User: I have a nanobody designed against an archaeal L-2-amino-thiazoline-4-carboxylic acid hydrolase.

Target: MTKATEEMVYLSEAENEVKVVTQRLALLHLAFGRVLVDEFGWEKGKQLIMDAIKEYARRVAERTEAGHQGLPKYGFWERRENGPPICELGKIVKDYGEMDIGSLYCLIDPAKIMWANPDEKMIHTKALTAGDNCCEFETIPTSQKDRDDLFGESRDWSHVDPRLYKFYKKKERKV

Starting binder: QVQLQESGGGLVQAGGSLRLSCAASGNSISTLSMGWYRQAPGKEREFVAAIVVSDKTAYADSVKGRFTISRDNAKNTVYLQMNSLKPEDTAVYYCASIPRKYWGQGTQVTVSS

A model of the two together, with the target as the first chain:
């Protein structure tokens, strides 16, 4: 047992560290996504980003299953007074105006729950990266289509999350 | 790099059972999610079953309750136990790693009425 396990920090300092890490995660996602989309175009770039998020979600679920993290569903440090928790990553995506690439990250939510338990998925009922003012979630049973999308041959499984899918349809109409 | 070899297919009467095997060589399957897929003549290949690294499983609705995917990491092999077979299950069955980077060559399953 080291002395580090007994140290105290101010809550505001801990909250700031979480925000910084989350902001860097958002920037990394946007950077990789922008390069892929610019190199290969939207449709191919989207497929590659979704493939990466599918793999990322698998790794997150496996680490959680192995007992490495028992973190709450919402981050302790991502709070909003009188409302559901909001995502610092979503705020950064909105600030950069790259919601099309940024929202693909949010597919981690249905995917990580399905990789942990294929009978369930966590979906957005509101999503910052889809233009809402907060993020809200619901856990529902998976359908045959959901399992086909994640585990089958589909490379475009963005419709596994209905709220995000509606956003992608609007984006494609404007292009 | 993983190479996959399916076996155990054949002809069986409706209501019967078969067990398919998928032997892997190269990398260990213990770090991979694995799946079974099938393709009937004139149809697109469809998802049948998956087993994730934690050994939890997923199934297509058409086979749920009749088919069981499992694996033996020591033998580096994935299995598909198929019970209560129907003529509609007739297809070439493929195993694959998920995401689908490595595919086997397939094994024919024919279910007669």
């Amino acid at each position: 047992m080291t002395k580090a396990t007994e140290e105290m920090v101010y809550l505001s300092e801990a909250e700031n560290e979480v925000k910084v890490v989350t902001q860097r995660l958002a920037l990394l996602h946007l950077a990789f996504g922008r390069v892929l989309v610019d190199e290969f175009g939207w449709e191919k770039g989207k497929q590659l980003i979704m493939d990466a998020i599918k793999e990322y979600a698998r790794r997150v679920a496996e680490r959680t299953e192995a007992g490495h993290q028992g973190l709450p569903k919402y981050g302790f440090w991502e709070r909003r007074e009188n409302g559901p928790p909001i995502c610092e990553l979503g705020k950064i995506v909105k600030d950069y105006g790259e919601m099309d690439i940024g929202s693909l990250y949010c597919l981690i939510d249905p995917a990580k729950i399905m990789w942990a338990n294929p009978d369930e998925k966590m979906i957005h009922t509101k999503a910052l990266t889809a233009g809402d003012n907060c993020c809200e979630f619901e856990t529902i049973p998976t359908s045959q289509k959901d399992r086909d999308d994640l585990f089958g041959e589909s490379r475009d499984w963005s419709h596994v999350d209905p709220r995000l899918y509606k956003f992608y349809k609007k984006k494609e109409r404007k292009v | 790099q993983v190479q996959l070899q399916e076996s155990g297919g054949g002809l069986v009467q409706a209501g019967g059972s078969l067990r398919l095997s998928c032997a892997a060589s190269g990398n260990s399957i213990s770090t991979l999610s694995m799946g079974w897929y099938r393709q009937a003549p004139g149809k697109e290949r469809e998802f049948v079953a998956a087993i994730v690294v934690s050994d939890k499983t997923a199934y297509a609705d058409s086979v749920k309750g009749r088919f069981t995917i499992s694996r033996d990491n020591a033998k580096n092999t994935v299995y598909l136990q198929m019970n209560s077979l129907k003529p509609e299950d007739t297809a070439v069955y493929y195993c694959a790693s998920i995401p689908r980077k490595y595919w086997g060559q397939g094994t024919q399953v024919t279910v007669s009425s």

How does it sit on the target?

Expert: All structures and binding outcomes here are computed, not measured. Numbering runs sequentially along each chain, with no antibody scheme.

The binder's F47, A50 and A58 gather around target F151, whose backbone hydrogen-bonds to binder Y37. Binder S33 and V52 rest against target W115, and binder V53 against target E62. The framework's R45 and D61 form salt bridges with target E153 and R147, respectively, while binder R100 and W103 lie along the target loop carrying E153.

User: Take that as the reference. If it acquires V52E, which way does binding move?

Expert: Sharply downward, most likely. V52, in CDR2, lies against target W115, and the variant has no reliable pose. A plausible reason is that glutamate pays heavily for shedding water beside this hydrophobic patch. V52 stays.

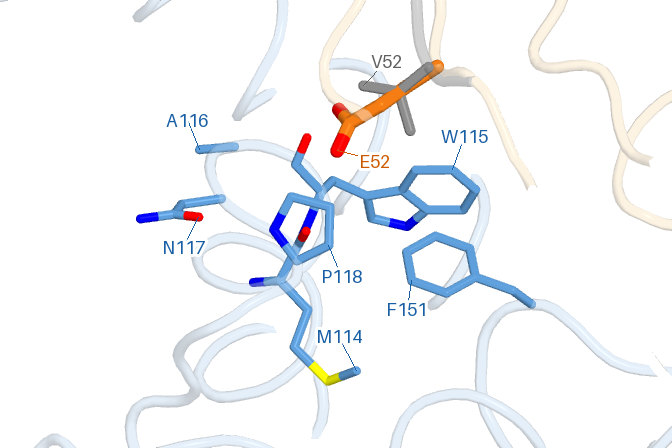
Binder mutation V52E laid onto the reference pose near target W115, P118 and F151, with the old side chain gray, the new one orange and target residues blue. Dashes in these pictures mark polar contacts in a single prediction; the discussion ignores those that don't recur across predictions.

User: Should V53H/S54Y/I98V go into the affinity-maturation round?

Expert: It is optional; predicted binding seems unaffected. In CDR2, H53 keeps valine's contact with target E62 and adds W115, while Y54 leans on target E65, which serine only grazed. In CDR3, V98 settles closer to target W115 and F151. Binder R45 loses its packing against target E153, so gains and losses may cancel. The reference is unchanged.

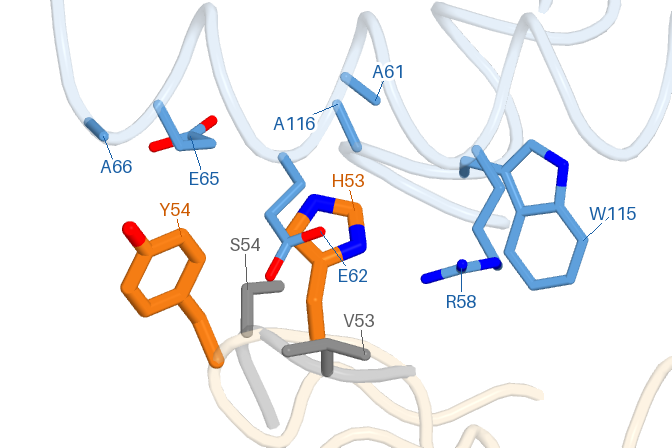
Binder mutations V53H/S54Y near target E62, E65 and W115.

User: Is Y59S an improvement over the reference?

Expert: No, it is predicted to be on par, and is not kept. Y59, in CDR2, hydrogen-bonds through its backbone to target R147. S59 lacks that bond and only brushes target Q144, and binder Y37 eases off target G152. Neither lost contact appears essential.

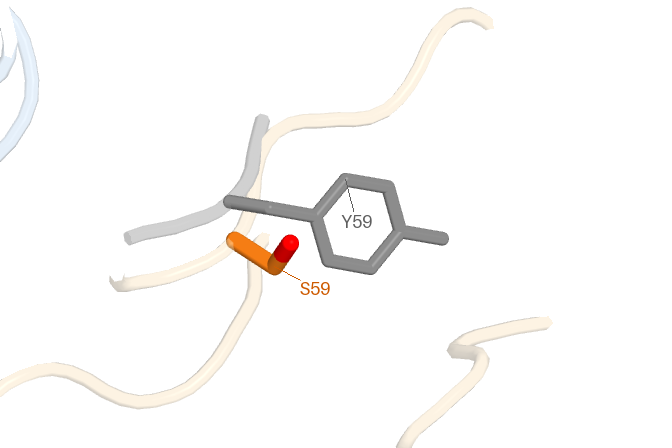
Binder mutation Y59S, with no target residue near enough to draw.

User: Rank V53D/K56V/R100Q against the reference: which binds more strongly?

Expert: The reference is predicted to be stronger, and it stays. There, binder V53 meets target E62, binder K56 skims target A116 through P118, and binder R100 hydrogen-bonds to the backbone of target G152. The variant cannot be placed with confidence. Aspartate beside the acidic E62 may be repelled, but no single mutation can be blamed.

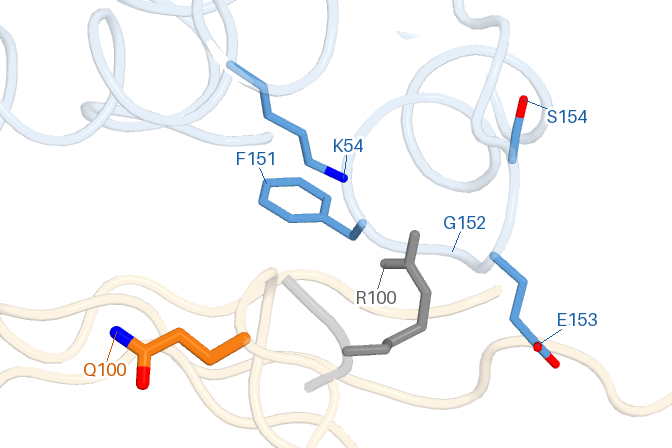
Binder mutation R100Q laid onto the reference pose near target K54, G152 and E153.

User: Does I98V alone strengthen binding?

Expert: No, computed binding stays about the same. The shorter CDR3 side chain fits against target W115 and F151, which isoleucine hardly reached. However, binder S33, Y37 and R45 lose their packing against target W115, G152 and E153, respectively, which suggests a trade of contacts. I98 stays.

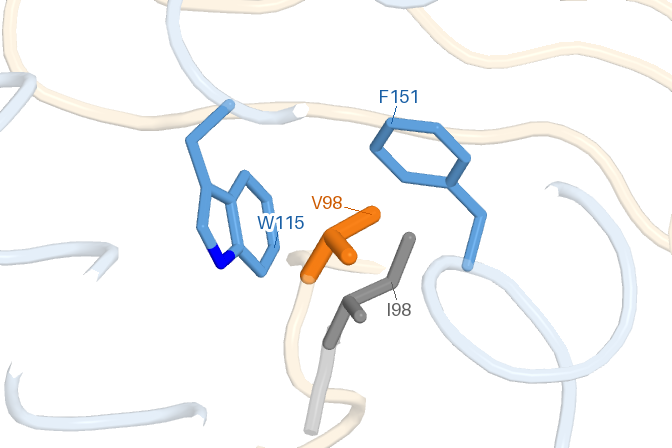
Binder mutation I98V beside target W115 and F151.

User: Is the T31V variant a poorer binder than the reference?

Expert: No, it is modelled as equivalent. This CDR1 position is peripheral: threonine grazes target R58, and valine grazes target E62. Binder P99 gains contact with R58 to no evident benefit, and the mutation is left behind.

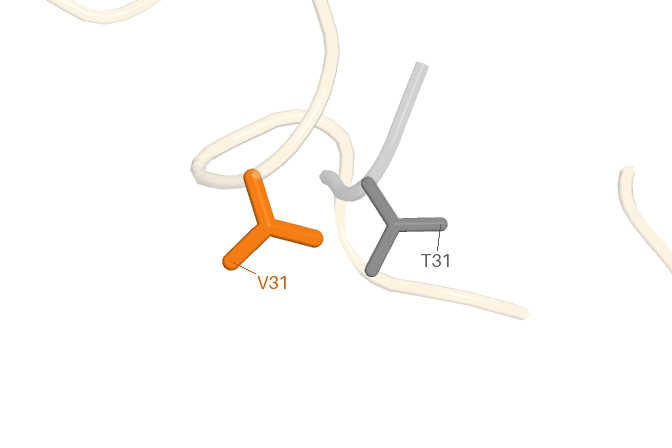
Binder mutation T31V, with no target residue in drawing range.

User: Suppose the reference acquires R100T. Where does binding go?

Expert: Upward, most likely. R100, in CDR3, lies against target G152 and E153 and hydrogen-bonds to the G152 backbone, but it also brings a positive charge close to target K54. T100 merely brushes E153, and binder Y37 and R45 lose some packing on that loop. Relief of charge repulsion may outweigh those lost contacts. R100T is carried into the new reference.

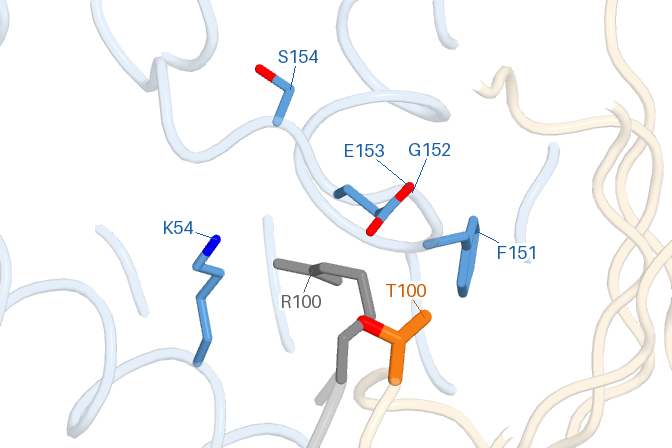
Binder mutation R100T near target K54, G152 and E153.

User: Does S33F/V52Y/A58V belong in the maturation round?

Expert: No; it is predicted to undermine binding. In the reference, CDR1's S33 just reaches target W115. In CDR2, V52 sits against target W115 and F151, and A58 against target P118 and F151. All three replacements are larger and could crowd this patch, but the variant's pose is uncertain and their effects cannot be separated. None is kept.

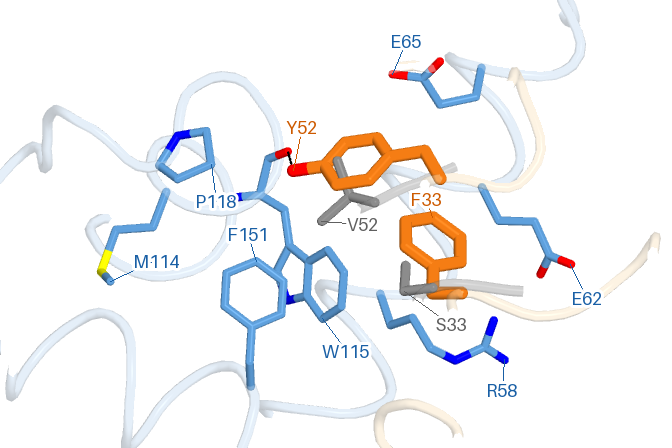
Binder mutations S33F/V52Y near target R58, W115 and F151.

User: Is T57W an improvement?

Expert: No, its expected binding matches the reference. Threonine and tryptophan both make only glancing contact with target P118, so the large ring apparently finds nothing to fill from this CDR2 position. T57 stays.

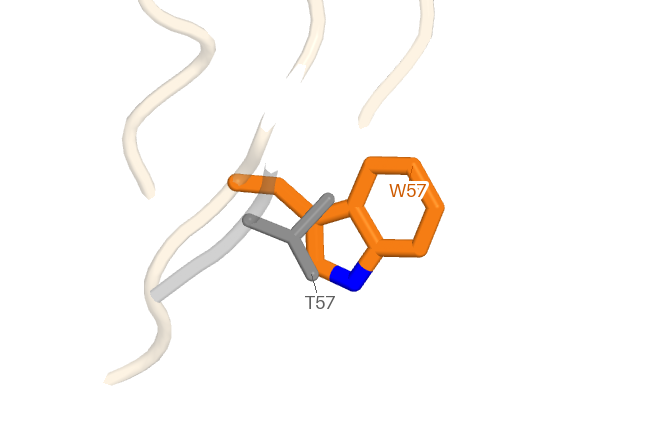
Binder mutation T57W, with no target residue close enough to show.

User: Which ranks as the stronger binder, Y59H or the reference?

Expert: Neither; the predictions look equivalent. Histidine keeps the hydrogen bond to target R147. That bond uses the binder's backbone, which may be why swapping rings matters little. The reference stands.

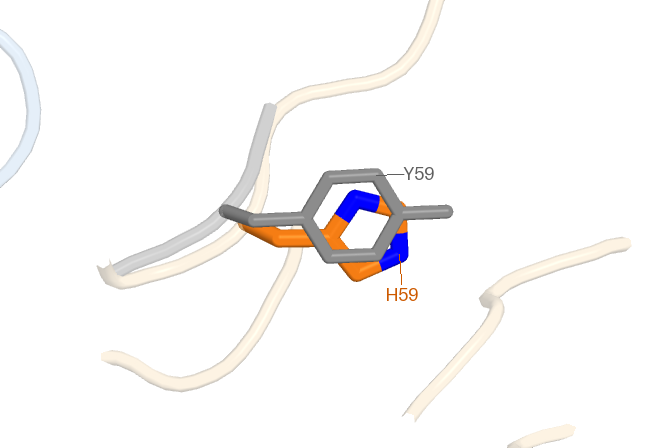
Binder mutation Y59H, with no target residue near enough to appear.

User: Does Y59T strengthen binding?

Expert: No, predicted binding is about the same, so Y59 stays. Threonine also preserves the backbone bond to target R147. With serine, histidine and threonine all tolerated, the tyrosine ring seems to contribute little.

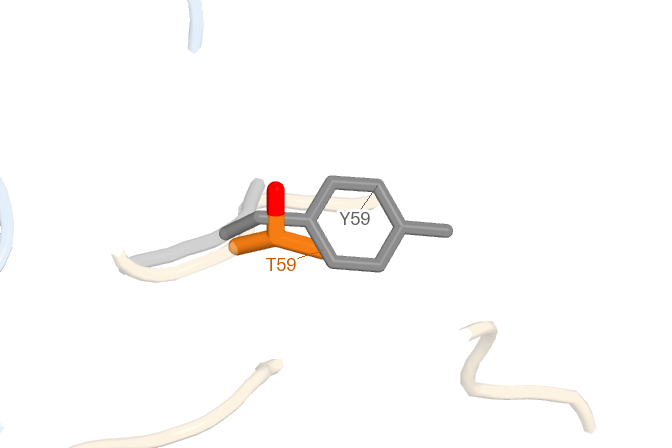
Binder mutation Y59T, with no target residue within drawing distance.

User: Does V53T make a poorer binder?

Expert: No, an equivalent one in the predictions, and it is not adopted. Threonine replaces one of valine's methyl groups with a hydroxyl, and contact with target E62 becomes faint. Valine's packing there is probably worth little.

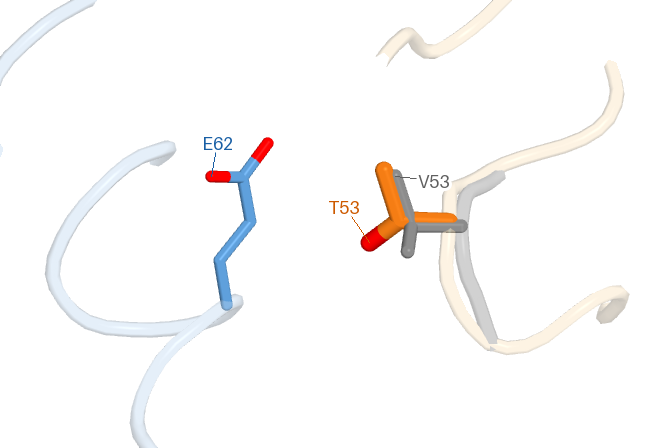
Binder mutation V53T beside target E62.

User: If the reference takes on T57L/A58F/T100H, which way does binding move?

Expert: Far downward, most likely, so the reference holds. Binder T57 and T100 only skim target P118 and E153, respectively, whereas binder A58 is tucked against target P118 and F151. No dependable pose emerges for the variant. Since position 57 tolerates tryptophan, crowding by F58 is a reasonable suspect, though neither it nor H100 is tested alone.

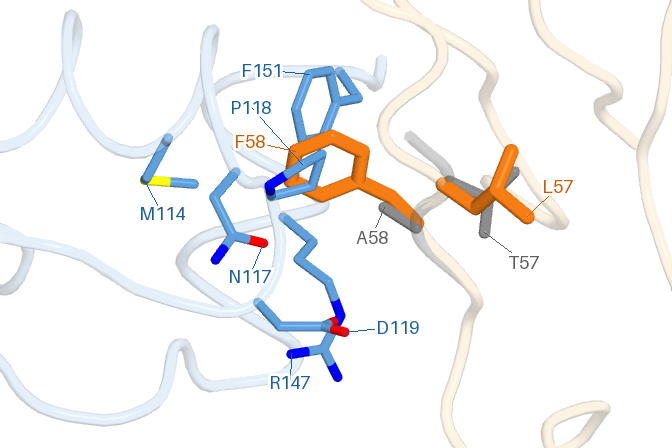
Binder mutations T57L/A58F laid onto the reference pose near target P118, R147 and F151.

User: Should T100S go into the maturation round?

Expert: It is optional; computed binding seems unchanged. Serine, like threonine, makes slight contact with target E153. Both are small and neutral, consistent with the idea that removing arginine's charge is what helps. T100 remains in the reference.

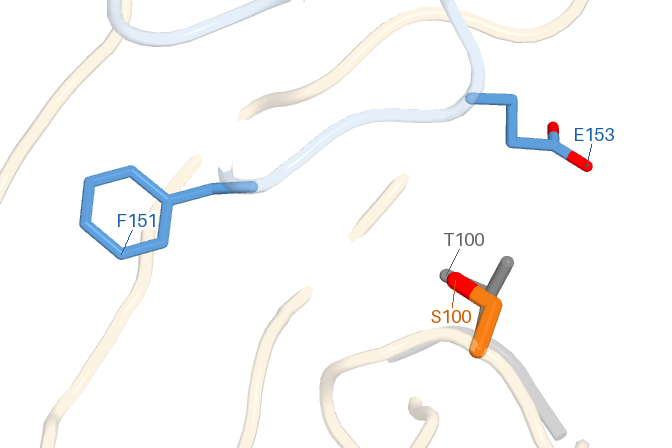
Binder mutation T100S near target F151 and E153.

User: Is S33D/V53F/T100L an improvement over the reference?

Expert: Yes, a predicted improvement. Where binder S33 only grazed target W115, D33 rests against it and forms a salt bridge with target R58. Binder F53 extends valine's contact with target E62 across R58, A61, E65 and W115, a surface where a flat ring can cover the nonpolar stems of charged side chains. Binder L100 lies against target G152 and E153, regaining packing without a positive charge.

Each could contribute, but none is isolated. All three enter the new reference.

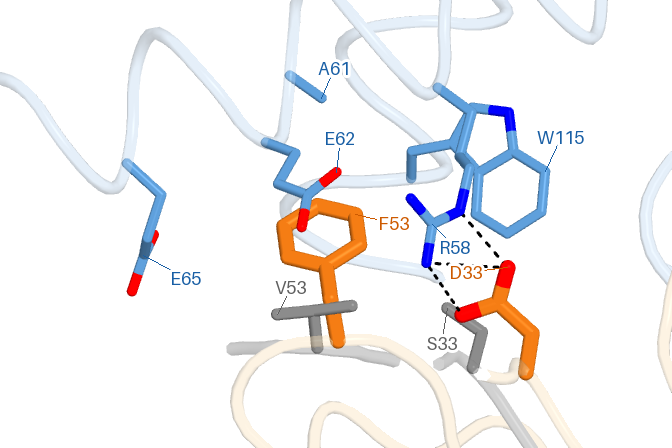
Binder mutations S33D/V53F near target R58, A61, E62, E65 and W115.

User: Rank L100F against that reference: which binds more strongly?

Expert: The variant is predicted to be stronger, and it becomes the reference. Leucine and phenylalanine both lie against target G152 and E153, so the contact partners do not explain the gain. A flat ring may simply cover the exposed backbone at glycine more closely.

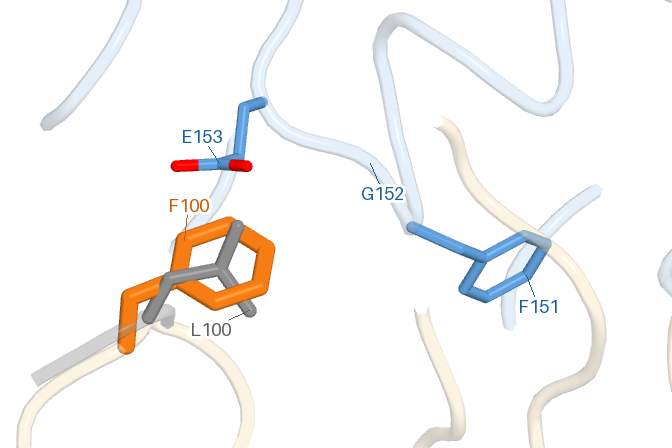
Binder mutation L100F beside target F151, G152 and E153.

User: Which design is best overall?

Expert: The one carrying S33D/V53F/R100F relative to the start. It is predicted to bind far better than the starting design, with moderate confidence in the modelled interface.

Final binder: QVQLQESGGGLVQAGGSLRLSCAASGNSISTLDMGWYRQAPGKEREFVAAIVFSDKTAYADSVKGRFTISRDNAKNTVYLQMNSLKPEDTAVYYCASIPFKYWGQGTQVTVSS

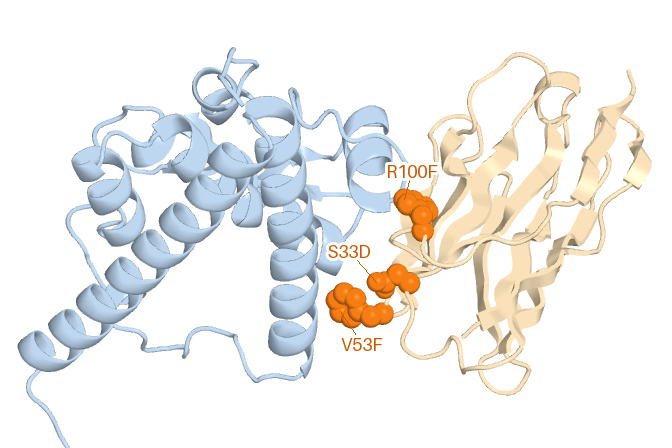
The whole final complex, with the target pale blue, the binder pale orange and the side chains changed by S33D/V53F/R100F as orange spheres.

User: What does this target want from a binder?

Expert: The predictions favor a close hydrophobic fit around target W115 and F151, supplied by binder F47, A50, V52, A58 and I98. Polar framework contacts surround it: binder Y37 bonds to the F151 backbone, and binder R45, D61 and K64 pair with target E153, R147 and D119, respectively.

By the target helix carrying R58, they favor aspartate at binder position 33 with phenylalanine at 53, although these are supported only in combination. At binder position 100, small neutral residues do better than arginine, perhaps because target K54 is nearby, and phenylalanine does best. The single mutations tried at binder positions 31, 57, 59 and 98 make little difference.

The predictions argue most directly against glutamate at binder position 52 and arginine at 100. More tentatively, since the evidence comes from combined mutations, they favor keeping 52 and 58 compact and avoiding an acid at 53, beside target E62.